The starting design is a 65-residue minibinder that lays two helices against a helical face of its target, Regulator of sigma D from Alteromonadales.

Target sequence: MLSQLEQAQQKWGGSHSVIDAWLAERQELLVLYYKVAGCSPTRNGKALPEQVDIQSFCQILMDYLSAGHFEIYDNIVEACQEKGPESAKLAQSLYPRITDTTDTALDFNDKYAEVNQETQELADFDNDLSVLGETLELRFQLEDELIDNLYSNHTE

Starting design: SRELRYARFFAKRYAGREISREEFFLLFVKFLRMQIDLSEEEIEEILDDIRRVIDEVFDEAEAAQ

On the binder's first helix, Arg2, Arg5 and Arg13 pair with target aspartates, while Tyr6, Phe9, Phe10 and Tyr14 cover a stretch that includes the target's Met62, Phe70 and Leu106. The second helix surrounds that same Phe70 with Phe24, Phe28 and Phe31, then reaches toward the target's Asp74 and Tyr95 with Lys30, Met34 and Gln35. All structures and effects on binding described here are computed predictions, not laboratory measurements. Each trial mutates the working design, the best binder so far, and is compared with it.

Is L27M a gain or a loss for binding? Seemingly neither; the prediction is a wash. Leu27, on the binder's second helix, only grazes the target's Phe70. The longer methionine settles against that ring, but the binder's Phe24 loses touch with it, so one contact may simply replace another. Leucine stays.

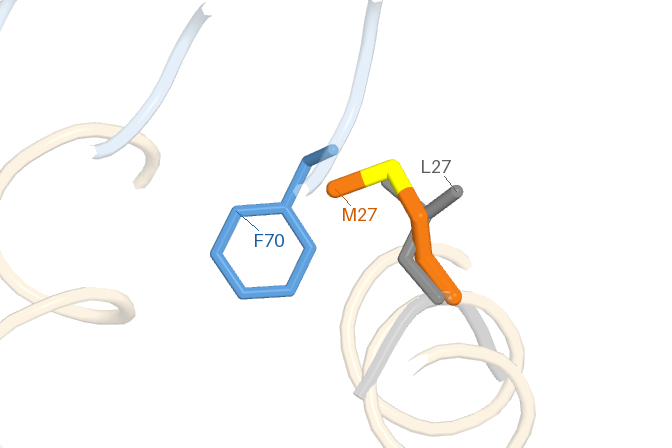
L27M beside the target's Phe70, with the old side chain in gray, the new one in orange and target residues in blue. Dashes in these pictures mark polar contacts in a single prediction; only those that persist from model to model count as bonds in the text.

Could R2H+F31V weaken the interaction with the target? Yes, it is predicted to weaken it greatly. The binder's Arg2 forms salt bridges with the target's Asp100 and Asp103, and its Phe31 rests on the target's His69 and Phe70. Histidine is shorter and mostly uncharged, and valine offers less surface than a ring. The variant has no reliable modelled position, so its contacts cannot be read, and neither mutation can be blamed alone.

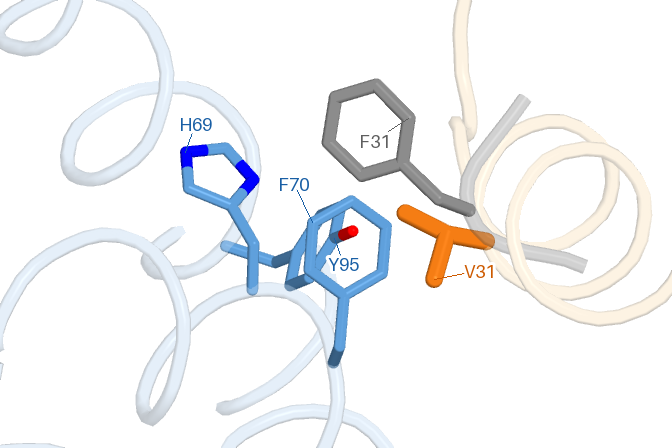
F31V with the target's His69, Phe70 and Tyr95.

Does F9L+F31M make this a better binder? No, a worse one, by prediction. Leu9 keeps the first helix against the target's Leu106 and Asp110 but gives up Met62, while Met31 covers the target's His69 and Phe70 as phenylalanine did. The binder also loses Arg2's salt bridge to target Asp100 and Gln35's hydrogen bond to target Tyr95. The cost could come from either mutation or from these indirect shifts.

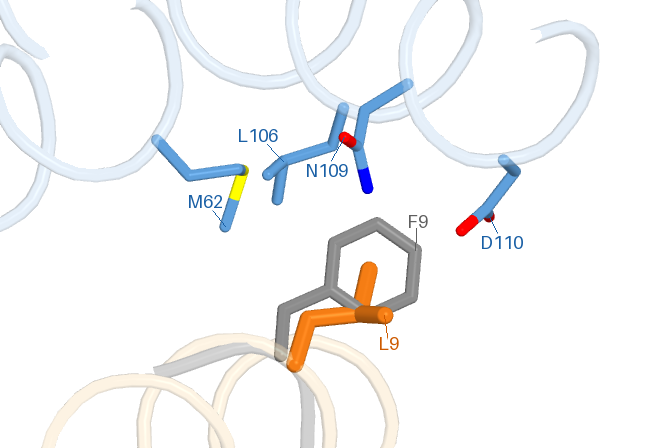
F9L with the target's Met62, Leu106, Asn109 and Asp110.

Would you call M34N a gain or a loss? Seemingly a gain in predicted binding. Met34, late in the second helix, lies against the target's Asp74, Val77 and Tyr95, whereas the shorter asparagine only brushes Asp74 and Tyr95. Next door, the binder's Gln35 trades its hydrogen bond to target Tyr95 for bonds to the backbone and side chain of target His69, and the binder's Tyr6 reaches target Thr99. A smaller, polar residue may let this end of the helix seat better. M34N enters the working design.

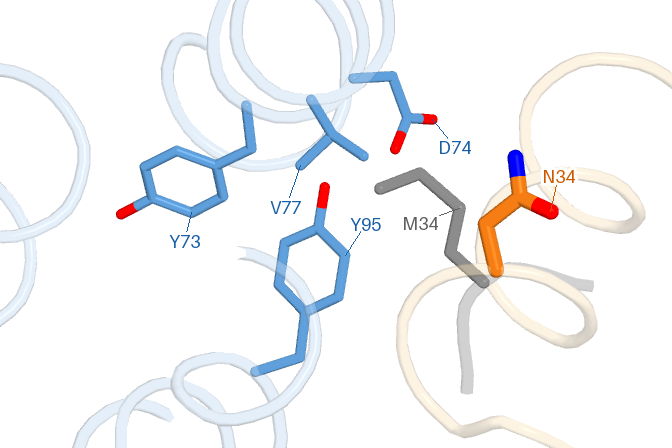
M34N with the target's Tyr73, Asp74, Val77 and Tyr95.

Could L27W weaken the interaction? Yes, the prediction is that it does. Tryptophan makes the contact with the target's Phe70 that leucine hardly manages, but the binder's Phe10 loses its hold on that ring and on target Leu65. Since methionine is tolerated here, the likely trouble is the bulk of the indole, which may crowd an already well-covered spot.

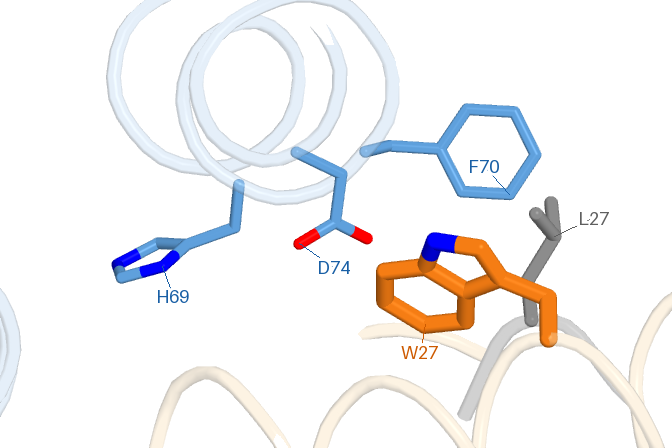
L27W with the target's His69, Phe70 and Asp74.

Does R5Q improve the binder? No, it is predicted to be far worse. Arg5, on the first helix, lies along the target's Leu106, hydrogen-bonds to its backbone and forms a salt bridge with target Asp107. Glutamine, shorter and neutral, keeps no lasting contact, and the binder's neighboring Arg2 and Tyr6 lose part of their grip too. This lone mutation suggests that arginine's reach and charge anchor the helix to the acidic patch.

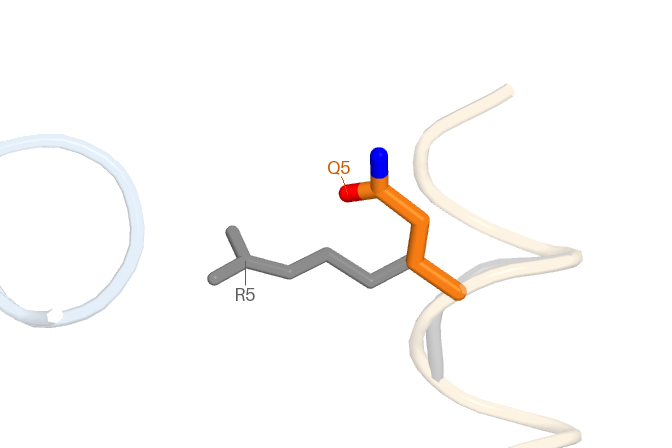
R5Q, with the old binder laid onto the new pose and no target residue near enough to draw.

Is F10K+N34S a gain or a loss, in your view? Seemingly a heavy loss, as modelled. The binder's Phe10 sits mid-interface among the target's Met62, Leu65, Ser66, His69, Phe70 and Thr102, while its Asn34 touches the target only lightly. No dependable placement emerges for the variant. Putting a charge into that largely nonpolar pocket is the likelier cause, although serine's share cannot be separated.

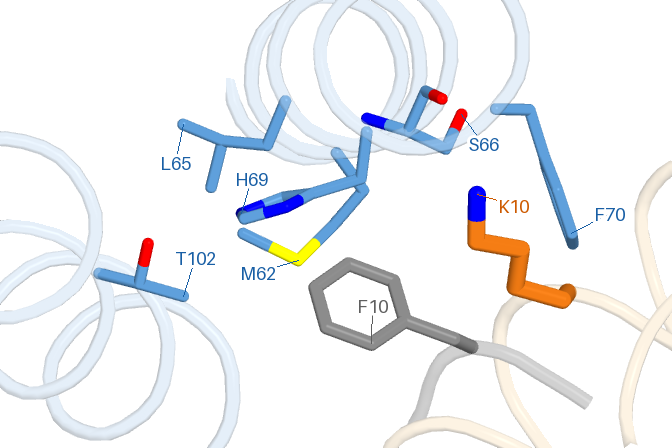
F10K with the target's Met62, Leu65, Ser66, His69, Phe70 and Thr102.

Might Q35K weaken the interaction? Yes, and the predicted drop is large. The binder's Gln35 hydrogen-bonds to the target's His69 and Asp74 and nestles against Tyr73 and Tyr95. Lysine just leans on the target's Tyr95 and Thr99, forming no salt bridge despite the nearby aspartate. An amide can both donate and accept hydrogen bonds, while lysine's tip only donates, which may be why it fits so poorly.

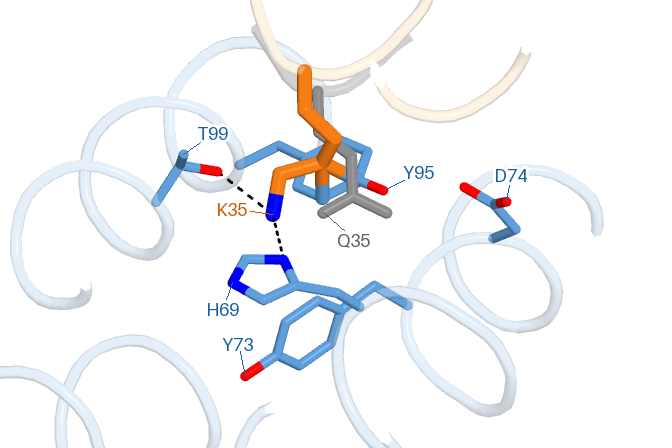
Q35K with the target's His69, Tyr73, Asp74, Tyr95 and Thr99.

Does R2L+F31Y make a better binder? No, the prediction is a much worse one. Leucine cannot replace Arg2's salt bridges and scarcely reaches the target's Asp103. Tyr31 still covers the target's His69 and Phe70, but the binder's Gln35 lets go of its hydrogen bonds to His69 and returns to target Tyr95. Both the lost charge and the added hydroxyl are plausible causes.

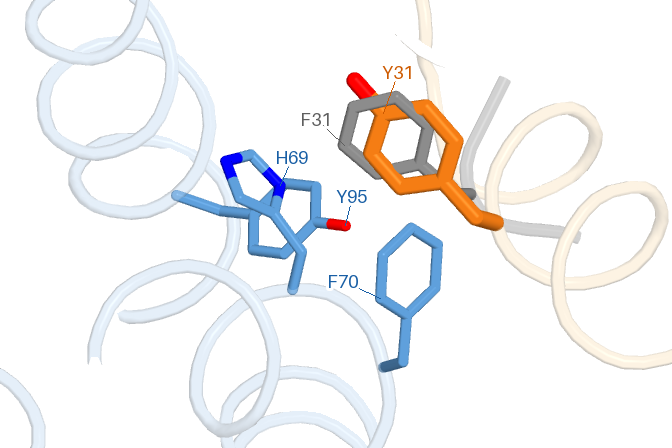
F31Y with the target's His69, Phe70 and Tyr95.

Would Y14F count as a gain or a loss? Seemingly neither, with predicted binding about level. Removing the hydroxyl from this first-helix residue removes a hydrogen bond to the target's Glu71, while the ring stays on the target's Ser66 and Phe70. The bond evidently adds little, perhaps because water can satisfy the glutamate equally well. The working design keeps tyrosine.

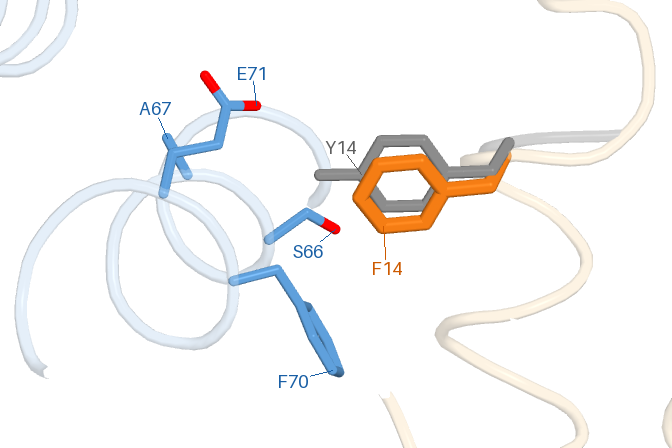
Y14F with the target's Ser66, Ala67, Phe70 and Glu71.

Could R13A weaken the interaction? Unlikely; it is expected to stay similar. The binder's Arg13 lies across the target's Asp63 and Ser66 and pairs with the aspartate, whereas alanine touches only target Met62. However, Arg17 in the binder's loop takes up a salt bridge with Asp63, which may make up the difference. Arg13 is retained.

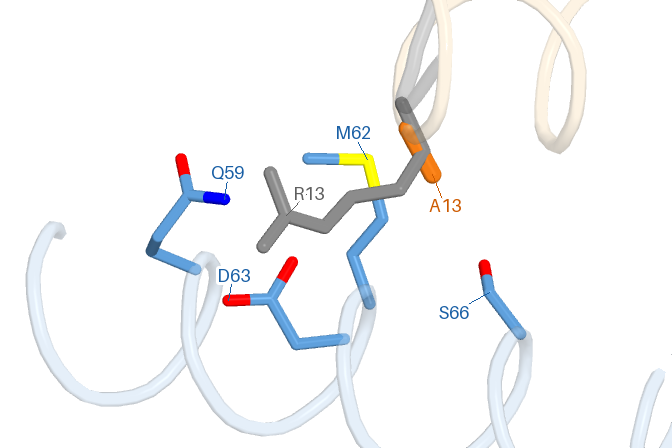
R13A with the target's Gln59, Met62, Asp63 and Ser66.

Does F9A+K30V make this binder a better one? Yes, it is predicted to. The binder's Phe9 spreads over the target's Met62, Leu106, Asn109 and Asp110, and alanine keeps only Leu106. On the second helix, Lys30 rests on the target's Asp74 and pairs with Glu78, while valine hardly reaches Asp74. The shrinking contacts do not explain the gain. Alanine favors a helix, and smaller side chains may ease the fit, but neither mutation is tested alone. Both join M34N in the working design.

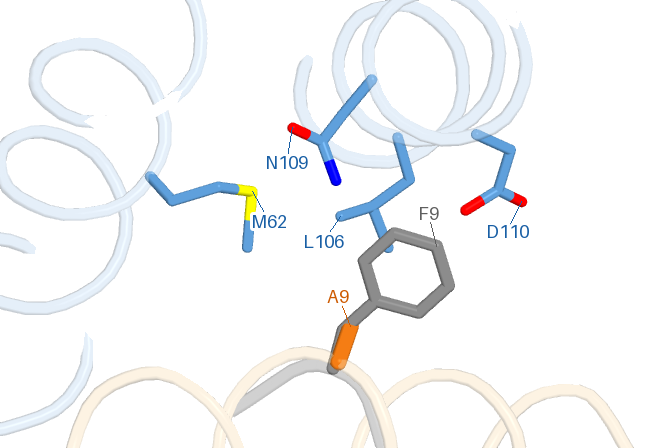
F9A with the target's Met62, Leu106, Asn109 and Asp110.

Is Y6W+R17K a gain or a loss for binding? Seemingly a large loss in the prediction. Like Tyr6, Trp6 touches the target's Leu106 and hydrogen-bonds to Asp103, but it misses Thr99. In the loop, Lys17 drops the salt bridge that Arg17 makes with target Asp63 in the working design. The binder's Arg2 also loses its salt bridges, and Arg5 its bond to the target backbone, hinting that the larger ring displaces the start of the first helix.

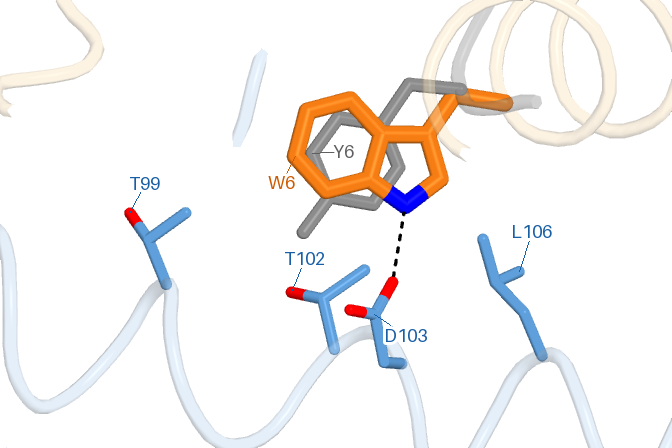
Y6W with the target's Thr99, Thr102, Asp103 and Leu106.

Could L27M weaken the interaction in the present working design? Unlikely; the modelled result is about the same. Methionine again makes fuller contact with the target's Phe70 than leucine does, while the binder's Gln35 slips off target Tyr73. More coverage of Phe70 from this position appears to bring no net benefit.

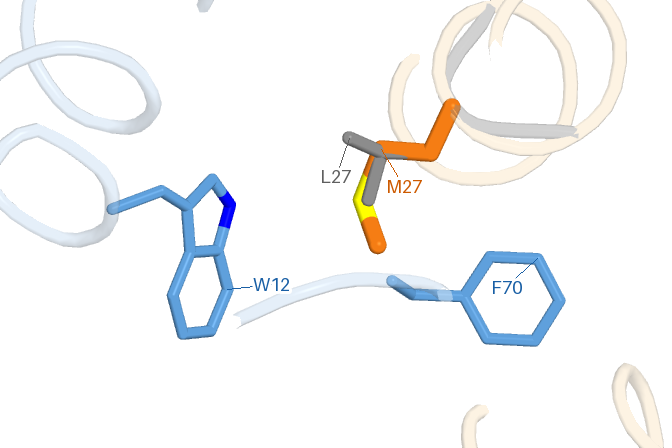
L27M with the target's Trp12 and Phe70, the old binder laid onto the new pose.

Does Y6W+F31V give a better binder? No, it is predicted to be much the same. Trp6 keeps the hydrogen bond to the target's Asp103 and now extends to His69 and Thr102, while Val31 withdraws from His69 and holds only target Phe70. The larger residue may be filling room that the smaller one frees. Valine is therefore tolerable at position 31 in this setting, which casts suspicion on the loss of Arg2 in R2H+F31V. The working design is unchanged.

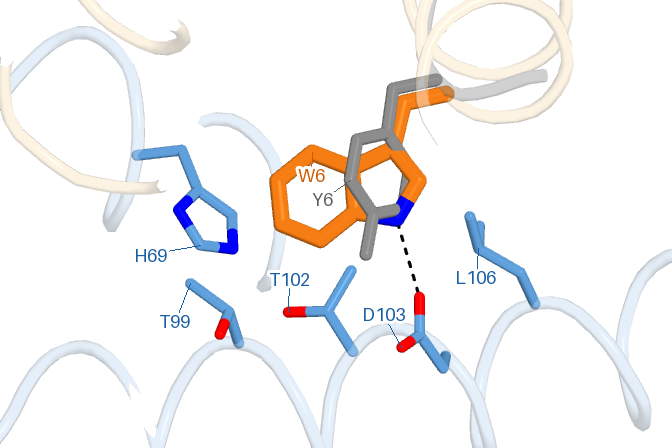
Y6W with the target's His69, Thr99, Thr102, Asp103 and Leu106.

Would you expect a gain or a loss from Y6W+L27M? Seemingly a loss, and a steep one as computed. Trp6 still bonds to the target's Asp103, and Met27 meets target Phe70. Yet the binder's Phe10 leaves target His69, its Phe24 leaves Phe70, and its Tyr14 loses the bond to Glu71. Because L27M alone is harmless, the likely problem is tryptophan, or the pairing, when bulky Phe31 remains in place.

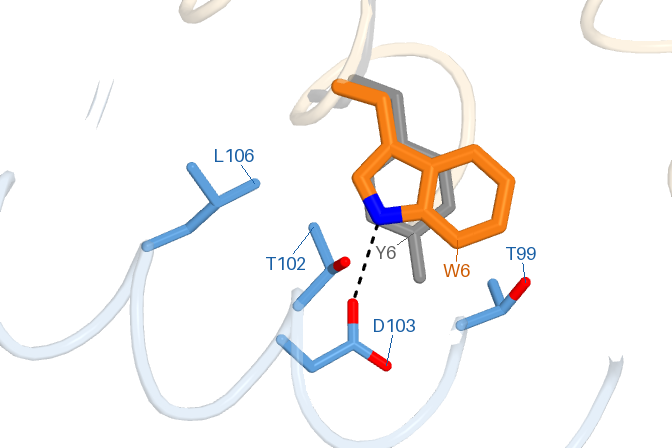
Y6W with the target's Thr99, Thr102, Asp103 and Leu106.

Could R17K weaken the interaction? Unlikely; predicted binding stays similar. Lysine in the loop gives up arginine's salt bridge to the target's Asp63 and finds no steady partner, but the binder's Arg13 is still there to serve that aspartate. This points to tryptophan as the main liability in Y6W+R17K. Arginine stays.

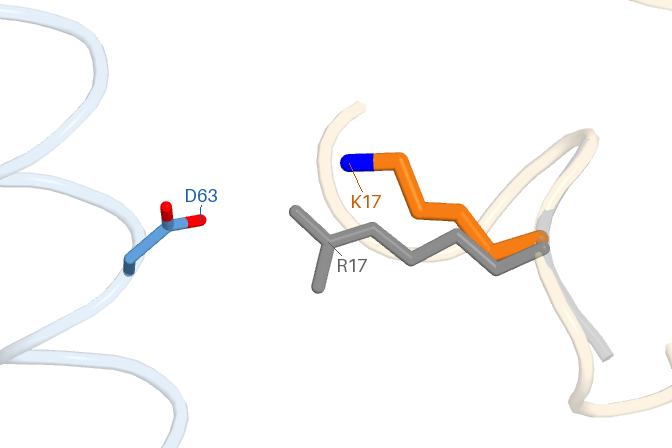
R17K with the target's Asp63.

The best design overall carries F9A+K30V+M34N. It is predicted to bind far better than the starting design, and its interface is modelled with confidence.

Final design: SRELRYARAFAKRYAGREISREEFFLLFVVFLRNQIDLSEEEIEEILDDIRRVIDEVFDEAEAAQ

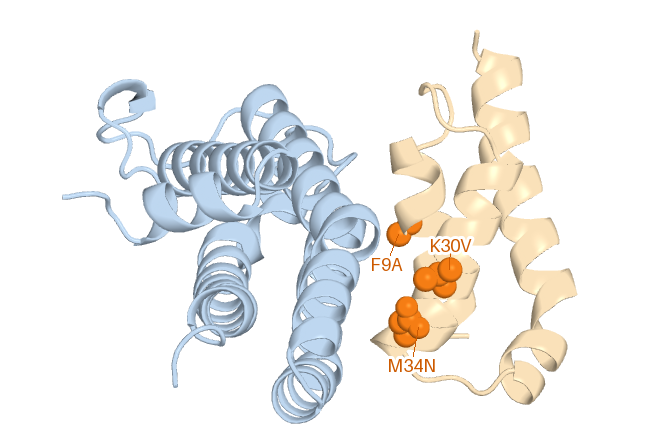
The whole final complex, with the target in pale blue, the binder in pale orange and the side chains that differ from the start as orange spheres.

Against this target, the predictions favor a nonpolar center held between polar anchors. The binder's Phe10 fills the pocket around the target's Met62, Leu65 and His69, and rings at binder positions 14, 24, 28 and 31 enclose target Phe70. At one end, the target's acidic patch from Asp100 to Asp110 favors arginine at binder position 5 and probably at 2, though Arg2 is only ever changed alongside position 31. At the other, glutamine at binder position 35 supplies hydrogen bonds to target His69, helped apparently by a small polar asparagine at 34.

The edges are more forgiving. The hydroxyl of the binder's Tyr14 and either Arg13 or Arg17 can go with little predicted cost, and alanine at 9 with valine at 30 is favored as a pair. The changes to avoid are lysine at 35, loss of the arginine at 5, tryptophan at 27, probably a charge at 10, and tryptophan at 6 while Phe31 remains. On this surface, the predictions reward keeping the anchors seated more than adding bulk.